# Minibinder variants against a Cysteiniphilum RES domain-containing protein

Target sequence: MIAWRITQKQFADPPLNGLGGLFASGRWHSRGQQIIYMAESQSLAILESLVHYDTANAPIEQVIISADIAAVSLLTATDIGLDNDDIRGMHVYDLRALGDNWLKQKTSCVLKVPSIITPFDEYNYLINPLHQDFAKIKKIKLTDFRFDKRLLRS

Starting binder sequence: MSEKAKIAAEIMKKQVEDSNEGKIQHLLDHFLAQAYKYGLTPEEILEIVKWLDENPDWELEIN

Predicted complex (target, then binder):
């Protein structure tokens, strides 16, 4: 089971530390939390990254990070009592409350959640870098990446 | 805050003040660049965020 993330090359050493969440809230966390967002596929990782950039601000030198998460504890949104369709209708503050509680309780290293930007059957992996299983994440690989410039047209 | 964190915090404050370039993702990227440059710990980052919040017109959200 491989998880995927795109990040700037300058933020790849060390990879997967979740420092961004300390500065900014995301869909599944309040500001002040270490959390890592990864996608179940490379194409989903690219799409999730693209929604944050336009032609003027897209970084040039990036990496794709792959990590084998098969050995760590994983829960799904359903395991925490949520229907995937219900999630699409929830306010972001409710999603943040769920993510914050999952981080605090450390009930799993990974929480598998539906992608909000795709309509069906595509998932992201939330990873708690403070969970005891985090060190079991293996085969972390970095590959140079740039967006195809046709994806960045204004 | 440590001396390195104070230096990084002043740079981040200037980045907020100069935020014509400050679409939310750009500002986050600049803050992360300072955290990497100065080797900031999570605790130091949280102190900086608290210090920046004393200037109440900023907050970063990524959806």
């Amino acid at each position: 089971m491989i998880a995927w993330r795109i990040t700037q090359k300058q933020f790849a050493d060390p990879p997967l530390n979740g420092l961004g969440g300390l500065f900014a809230s995301g869909r599944w966390h309040s500001r002040g939390q270490q959390i890592i967002y990864m996608a179940e596929s490379q194409s989903l990782a690219i799409l999730e990254s693209l929604v944050h950039y336009d032609t003027a601000n897209a970084p040039i030198e990036q990496v794709i990070i792959s990590a084998d998460i098969a050995a760590v504890s994983l829960l799904t949104a359903t395991d925490i009592g949520l229907d995937n369709d219900d999630i699409r209708g929830m306010h972001v503050y409710d999603l943040r409350a769920l993510g914050d509680n999952w981080l605090k309780q450390k009930t799993s290293c990974v929480l598998k959640v539906p992608s909000i930007i795709t309509p069906f059957d595509e998932y992201n992996y939330l990873i708690n870098p403070l969970h005891q299983d985090f060190a079991k994440i293996k085969k972390i690989k970095l590959t140079d990446f740039r967006f195809d410039k046709r994806l960045l047209r204004s | 805050m440590s001396e390195k964190a104070k230096i990084a915090a002043e740079i981040m404050k200037k980045q907020v003040e100069d935020s014509n370039e400050g679409k939310i993702q750009h500002l986050l990227d600049h803050f992360l660049a300072q955290a990497y440059k100065y080797g900031l710990t999570p605790e130091e980052i949280l102190e900086i965020v608290k210090w920046l919040d004393e200037n109440p017109d900023w907050e970063l959200e990524i959806n």

All structures and binding effects here were computed, not measured, and may be mistaken.

## 1. Binder positions 28, 31, 33 and 45

Glycine in place of Leu28, leucine in place of Phe31, asparagine in place of Ala33 and threonine in place of Ile45 were predicted to hurt binding severely. No reliable pose emerged. Ala33 had touched target Phe11 and the others target Phe23, so smaller or more polar replacements probably weakened the hydrophobic packing. The starting design remained the baseline.

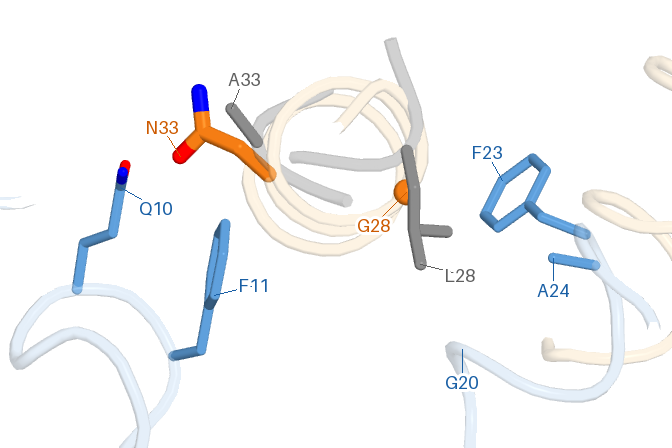
Asn33 and Gly28 overlaid on the baseline pose near target Phe11, Phe23 and Ala24, with old side chains gray, new ones orange and target residues blue. Each close-up shows one of several predicted models, with close polar atoms joined by dashes; the discussion ignores those that don't recur across predictions.

## 2. Binder positions 23 and 28

With glutamate in place of Lys23 and histidine in place of Leu28, the variant was about as good a predicted binder as the baseline, which was kept. Binder position 23 made no lasting contact either way. His28 retained target Ala24 but lost Phe23, and binder Leu60 left target Ala24 and Ser25. These losses do not explain the unchanged outcome.

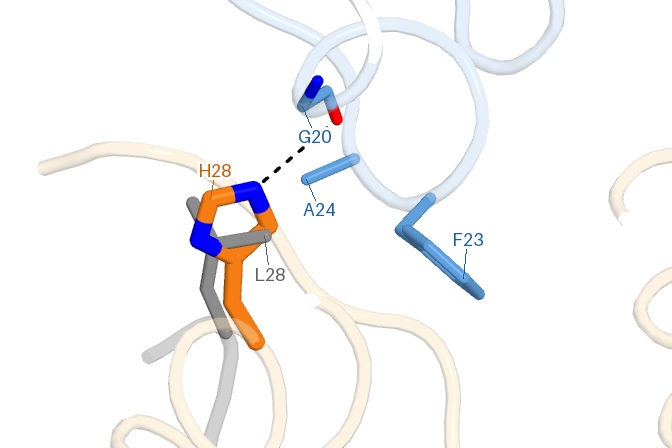
Histidine in place of Leu28, beside target Gly20, Phe23 and Ala24.

## 3. Binder positions 53 and 60

Given arginine in place of Asp53 and glutamate in place of Leu60, the binder was predicted to bind far more loosely. Its placement became uncertain. Asp53 had formed a salt bridge with target Arg31, which arginine would likely repel, and Glu60 put a charge where leucine had rested against target Ala24.

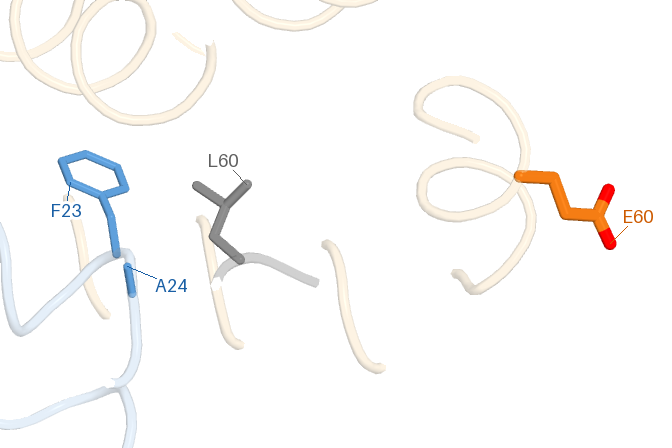
Glu60 overlaid on the baseline pose near target Phe23 and Ala24.

## 4. Binder positions 45 and 61

Valine in place of Ile45 and leucine in place of Glu61 were predicted to hurt binding. The shorter Val45 kept target Leu22 and Phe23 but lost Leu19, while the uncharged Leu61 gave up the salt bridge to target Arg96. Either loss could have contributed.

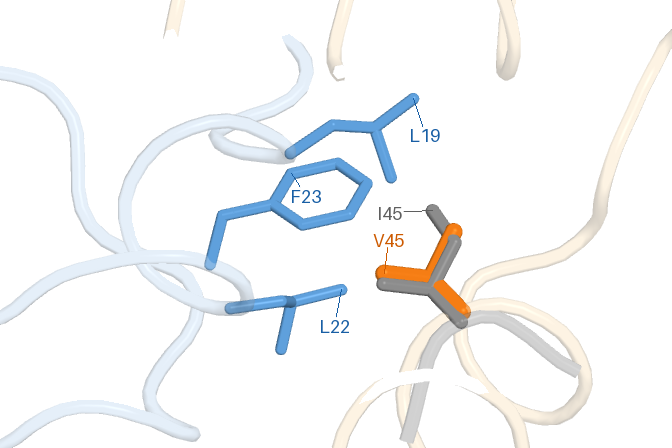
Valine in place of Ile45, beside target Leu19, Leu22 and Phe23.

## 5. Binder positions 26, 49, 58 and 63

Glutamate in place of His26, tyrosine in place of Val49, glutamine in place of Trp58 and tyrosine in place of Asn63 made a much worse predicted binder. It could not be placed reliably. Val49 had sat against target Phe23 and Arg31, where a large ring may not fit.

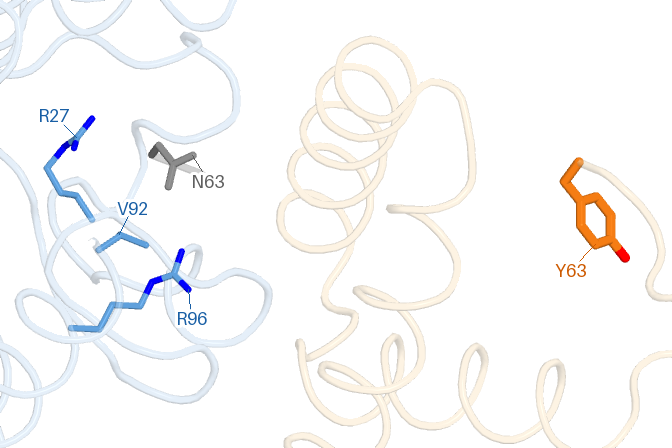
Tyr63 overlaid on the baseline pose near target Arg27, Val92 and Arg96.

## 6. Binder positions 12, 31, 53 and 60

With leucine in place of Met12, tyrosine in place of Phe31, tyrosine in place of Asp53 and glutamine in place of Leu60, predicted binding was far looser. No dependable pose was found. The mutations removed the charge pairing with target Arg31 and altered the packing around target Phe23 and Ala24, so the cause remained unresolved.

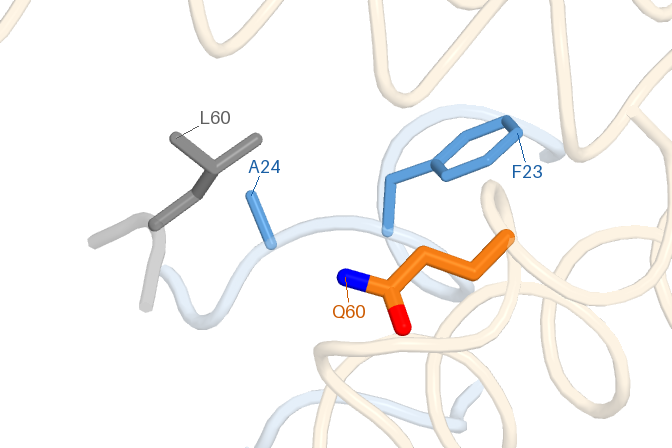
Gln60 overlaid on the baseline pose near target Phe23 and Ala24.

## 7. Binder positions 26, 32, 33 and 46

Glutamate in place of His26, glutamine in place of Leu32, leucine in place of Ala33 and phenylalanine in place of Leu46 were predicted to hurt binding badly. The pose was uncertain. Leu32, in the second helix, had nestled among target Phe11, Leu19, Gly20 and Phe23, a nonpolar site probably ill suited to an amide.

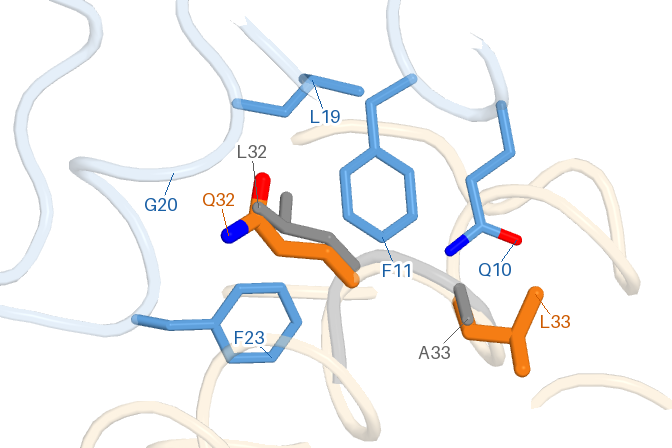
Gln32 and Leu33 near target Phe11, Leu19 and Phe23.

## 8. Binder positions 23 and 49

The variant with arginine in place of Lys23 and glutamine in place of Val49 was a far worse predicted binder. It lacked a credible pose. Lys23 had made no stable contact, so the likelier cause was a longer, polar residue in valine's spot against target Phe23.

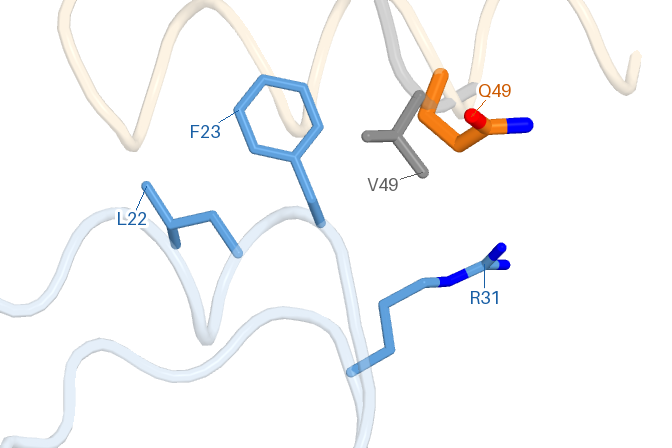
Gln49 overlaid on the baseline pose near target Leu22, Phe23 and Arg31.

## 9. Binder positions 6, 26, 29 and 31

With glutamine in place of Lys6, asparagine in place of His26, serine in place of Asp29 and methionine in place of Phe31, the binder was predicted to bind much more tightly. It became the baseline.

His26 had only leaned on target Asn57, whereas the Asn26 amide hydrogen-bonded to its backbone and side chain. Ser29 kept the hydrogen bond to target Gln8, lost that to Tyr53 and gained contact with Phe11. Met31 still covered target Phe23, and Gln6 made no lasting contact. The new polar pairing and closer fit may have helped, but no mutation was tested alone.

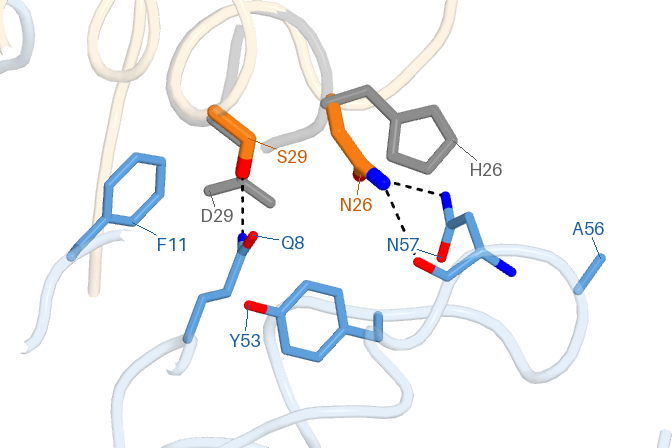
Ser29 and Asn26 beside target Gln8, Phe11, Tyr53 and Asn57.

## 10. Binder positions 29 and 36

Aspartate in place of Ser29 and leucine in place of Tyr36 were predicted to hurt binding greatly. Asp29 regained its hydrogen bond to target Tyr53. Leu36 still touched target Phe11 but, lacking a hydroxyl, lost tyrosine's hydrogen bonds to the Phe11 backbone and Asn17. That loss plausibly mattered, though the reversal at 29 may have too.

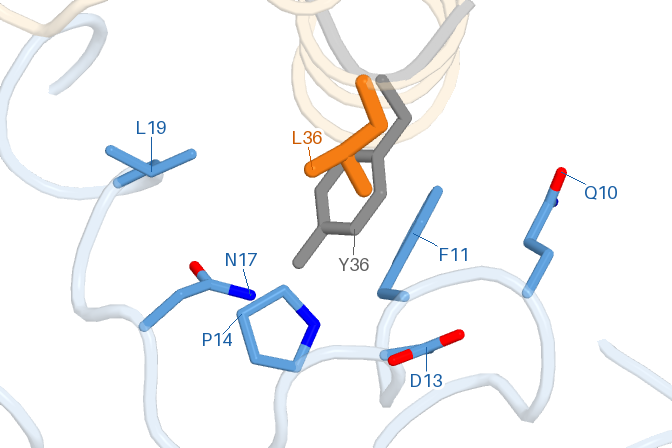
Leucine in place of Tyr36, near target Phe11, Asn17 and Leu19.

## 11. Binder positions 26, 32, 49 and 61

Serine in place of Asn26, isoleucine in place of Leu32, phenylalanine in place of Val49 and tyrosine in place of Glu61 gave a much worse predicted binder. No trustworthy pose resulted. The mutations reshaped the packing on target Phe23 and replaced the partners of target Asn57 and Arg96, leaving several possible causes.

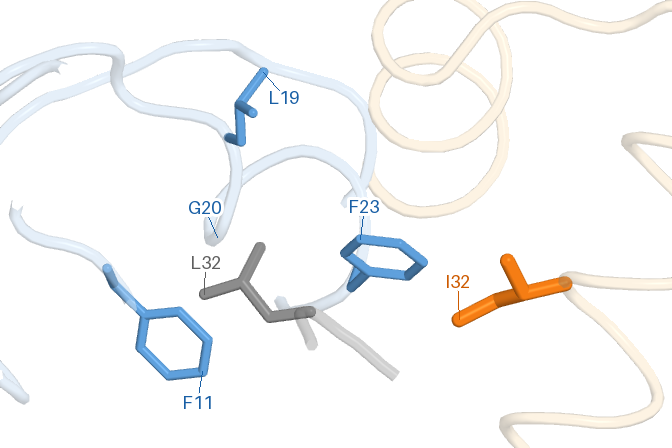
Ile32 overlaid on the baseline pose near target Phe11, Leu19 and Phe23.

## 12. Binder positions 33 and 56

With valine in place of Ala33 and valine in place of Pro56, the binder was predicted to bind more tightly, and it became the baseline. Val33 offered target Phe11 more nonpolar surface than alanine had. Position 56 made no lasting contact, but removing proline may have relaxed its loop. Binder Ile62 gained contact with target His52, while Ile45 lost target Leu19. The mutations' separate effects were unknown.

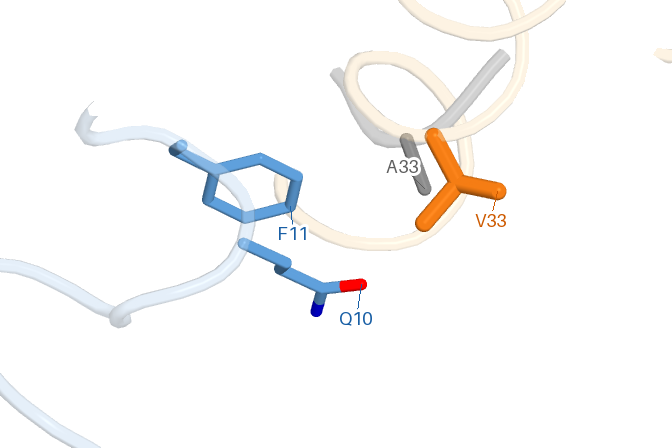
Valine in place of Ala33, beside target Gln10 and Phe11.

## 13. Binder positions 25, 26, 32 and 53

Methionine in place of Gln25, aspartate in place of Asn26, alanine in place of Leu32 and glutamate in place of Asp53 were predicted to hurt binding sharply. The pose was unreliable. Ala32 probably left a cavity among target Phe11, Leu19 and Phe23, and Asp26 lacked the amide that could donate a hydrogen bond to the target Asn57 backbone.

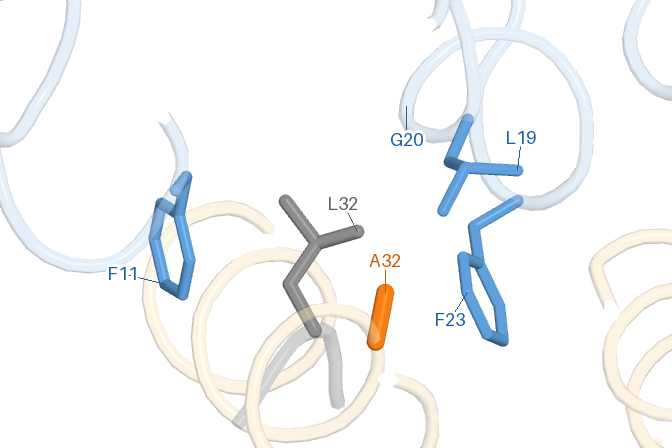
Ala32 overlaid on the baseline pose near target Phe11, Leu19 and Phe23.

## 14. Binder positions 29, 42, 49 and 61

Tryptophan in place of Ser29, methionine in place of Pro42, tyrosine in place of Val49 and tyrosine in place of Glu61 made a far worse predicted binder. Trp29 traded target Gln8 for the hydrophobic patch, Met42 traded Leu22 for Leu19, and Tyr49 hydrogen-bonded to the Leu22 backbone. The pose shifted, perhaps to accommodate this bulk. Binder Met12 and Met31 lost target Phe23, and the salt bridge to target Arg96 disappeared.

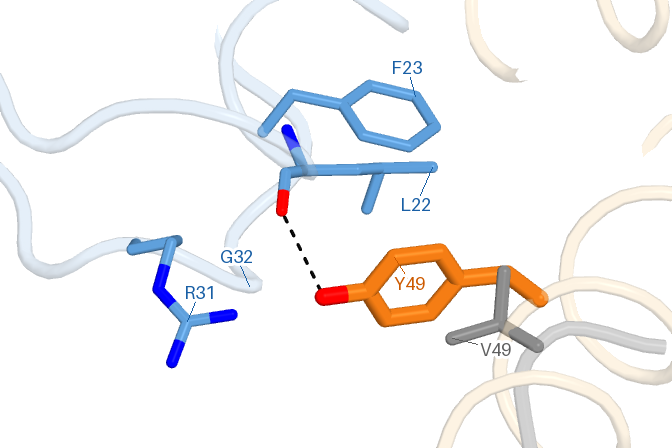
Tyr49 near target Leu22, Phe23, Arg31 and Gly32, with the old binder overlaid on the new pose.

## 15. Binder positions 26 and 29

Given threonine in place of Asn26 and phenylalanine in place of Ser29, the binder was expected to bind much more loosely. It had no reliable placement. Threonine may have been too short to reach target Asn57, and phenylalanine could not replace serine's hydrogen bond to target Gln8.

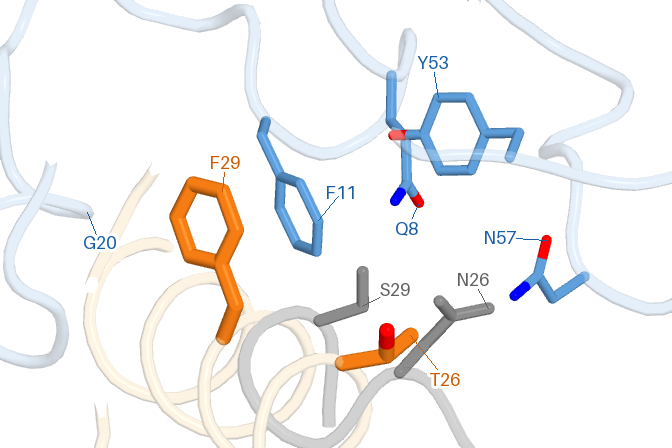
Phe29 and Thr26 overlaid on the baseline pose near target Gln8, Phe11 and Asn57.

## 16. Binder positions 28, 36, 46 and 49

Methionine in place of Leu28, phenylalanine in place of Tyr36, phenylalanine in place of Leu46 and isoleucine in place of Val49 were predicted to hurt binding heavily. The pose was doubtful. Phe36 lacked the hydroxyl that had engaged target Phe11 and Asn17, and the larger residues at 46 and 49 may have crowded target Leu22 and Phe23.

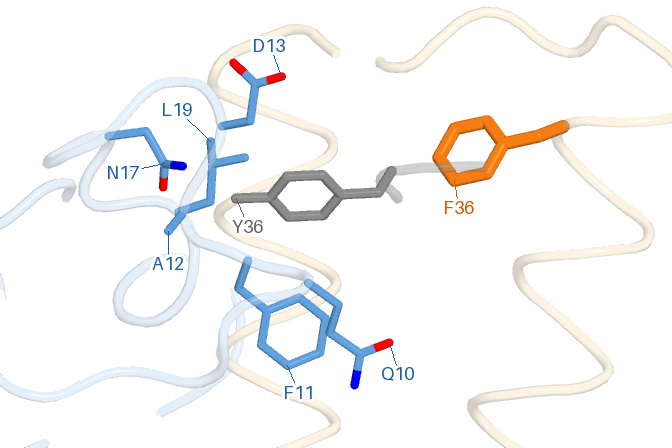
Phe36 overlaid on the baseline pose near target Phe11, Asn17 and Leu19.

## 17. Binder positions 29 and 45

With tryptophan in place of Ser29 and leucine in place of Ile45, the variant was a much worse predicted binder. No convincing pose emerged. Every aromatic tried at 29 had accompanied a large loss, suggesting little room beside target Gln8. Leu45 may also have fitted target Leu22 and Phe23 less well.

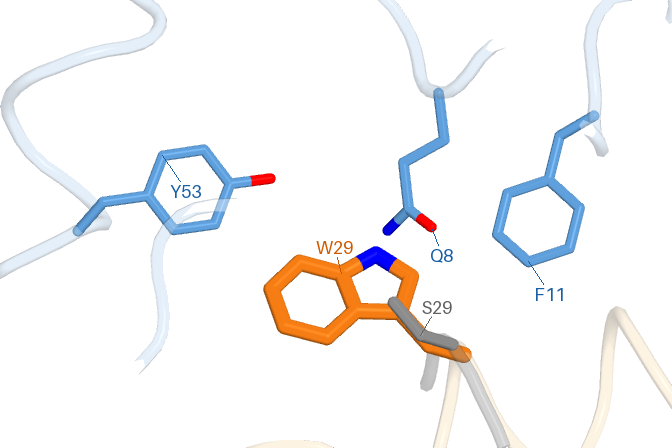
Trp29 overlaid on the baseline pose near target Gln8, Phe11 and Tyr53.

## 18. Binder positions 35, 36, 53 and 61

With valine in place of Ala35, serine in place of Tyr36, glutamate in place of Asp53 and aspartate in place of Glu61, predicted binding was far looser. Val35 still met target Phe23, and the salt bridges to target Arg31 and Arg96 survived. Ser36, however, only grazed target Gln10, losing Phe11, Asn17 and Leu19, which made it the likeliest cause.

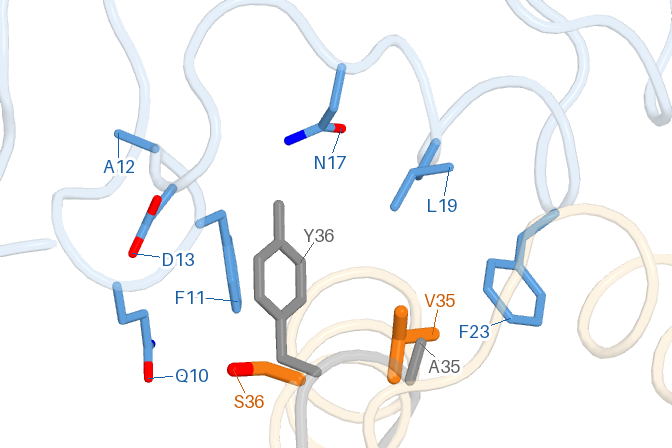
Ser36 and Val35 near target Gln10, Phe11, Asn17 and Phe23.

## 19. Binder positions 26 and 46

Glutamate in place of Asn26 and methionine in place of Leu46 were predicted to hurt binding severely. The binder could not be placed with confidence. Glutamate could not donate a hydrogen bond to the target Asn57 backbone, and flexible methionine may have settled less well against target Leu22 and Gly32.

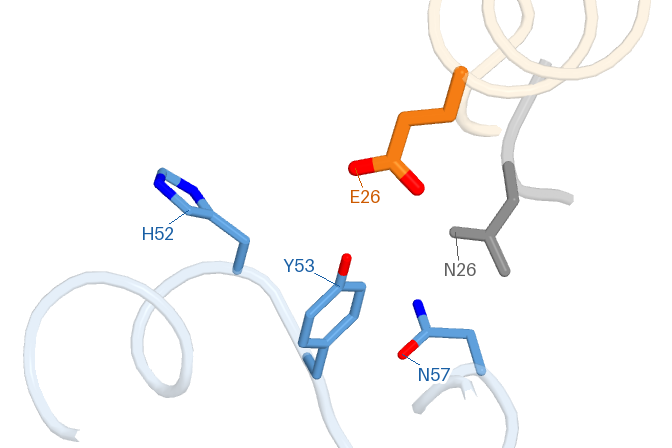
Glu26 overlaid on the baseline pose near target His52, Tyr53 and Asn57.

## Final design and target preferences

Variant 12 was the best overall, with a confidently modelled interface and far better predicted binding than the start. It carried Gln6, Asn26, Ser29, Met31, Val33 and Val56.

Final binder sequence: MSEKAQIAAEIMKKQVEDSNEGKIQNLLSHMLVQAYKYGLTPEEILEIVKWLDENVDWELEIN

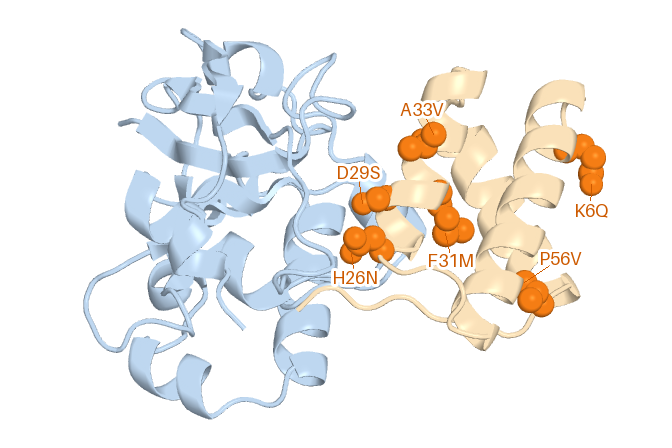
The final complex, with the target pale blue, the binder pale orange and side chains that differ from the start as orange spheres.

The predictions favored close nonpolar packing over target Phe11, Leu19, Leu22 and Phe23, centered on binder Leu32 and supported by Met12, Leu28, Met31, Val33, Ala35, Pro42, Ile45, Leu46 and Val49. Around this patch they favored tyrosine at 36 for target Phe11 and Asn17, asparagine at 26 for target Asn57, a small polar residue at 29 for target Gln8, and acids at 53 and 61 for target Arg31 and Arg96. Binder Leu60 and Ile62 added backbone pairing with target Ser25.

Although mutations were only tested in groups, the predictions argued against replacing Leu32 or Tyr36, putting acids at 26, placing aromatics at 29, enlarging Val49 or removing the acidic partners of the target's arginines.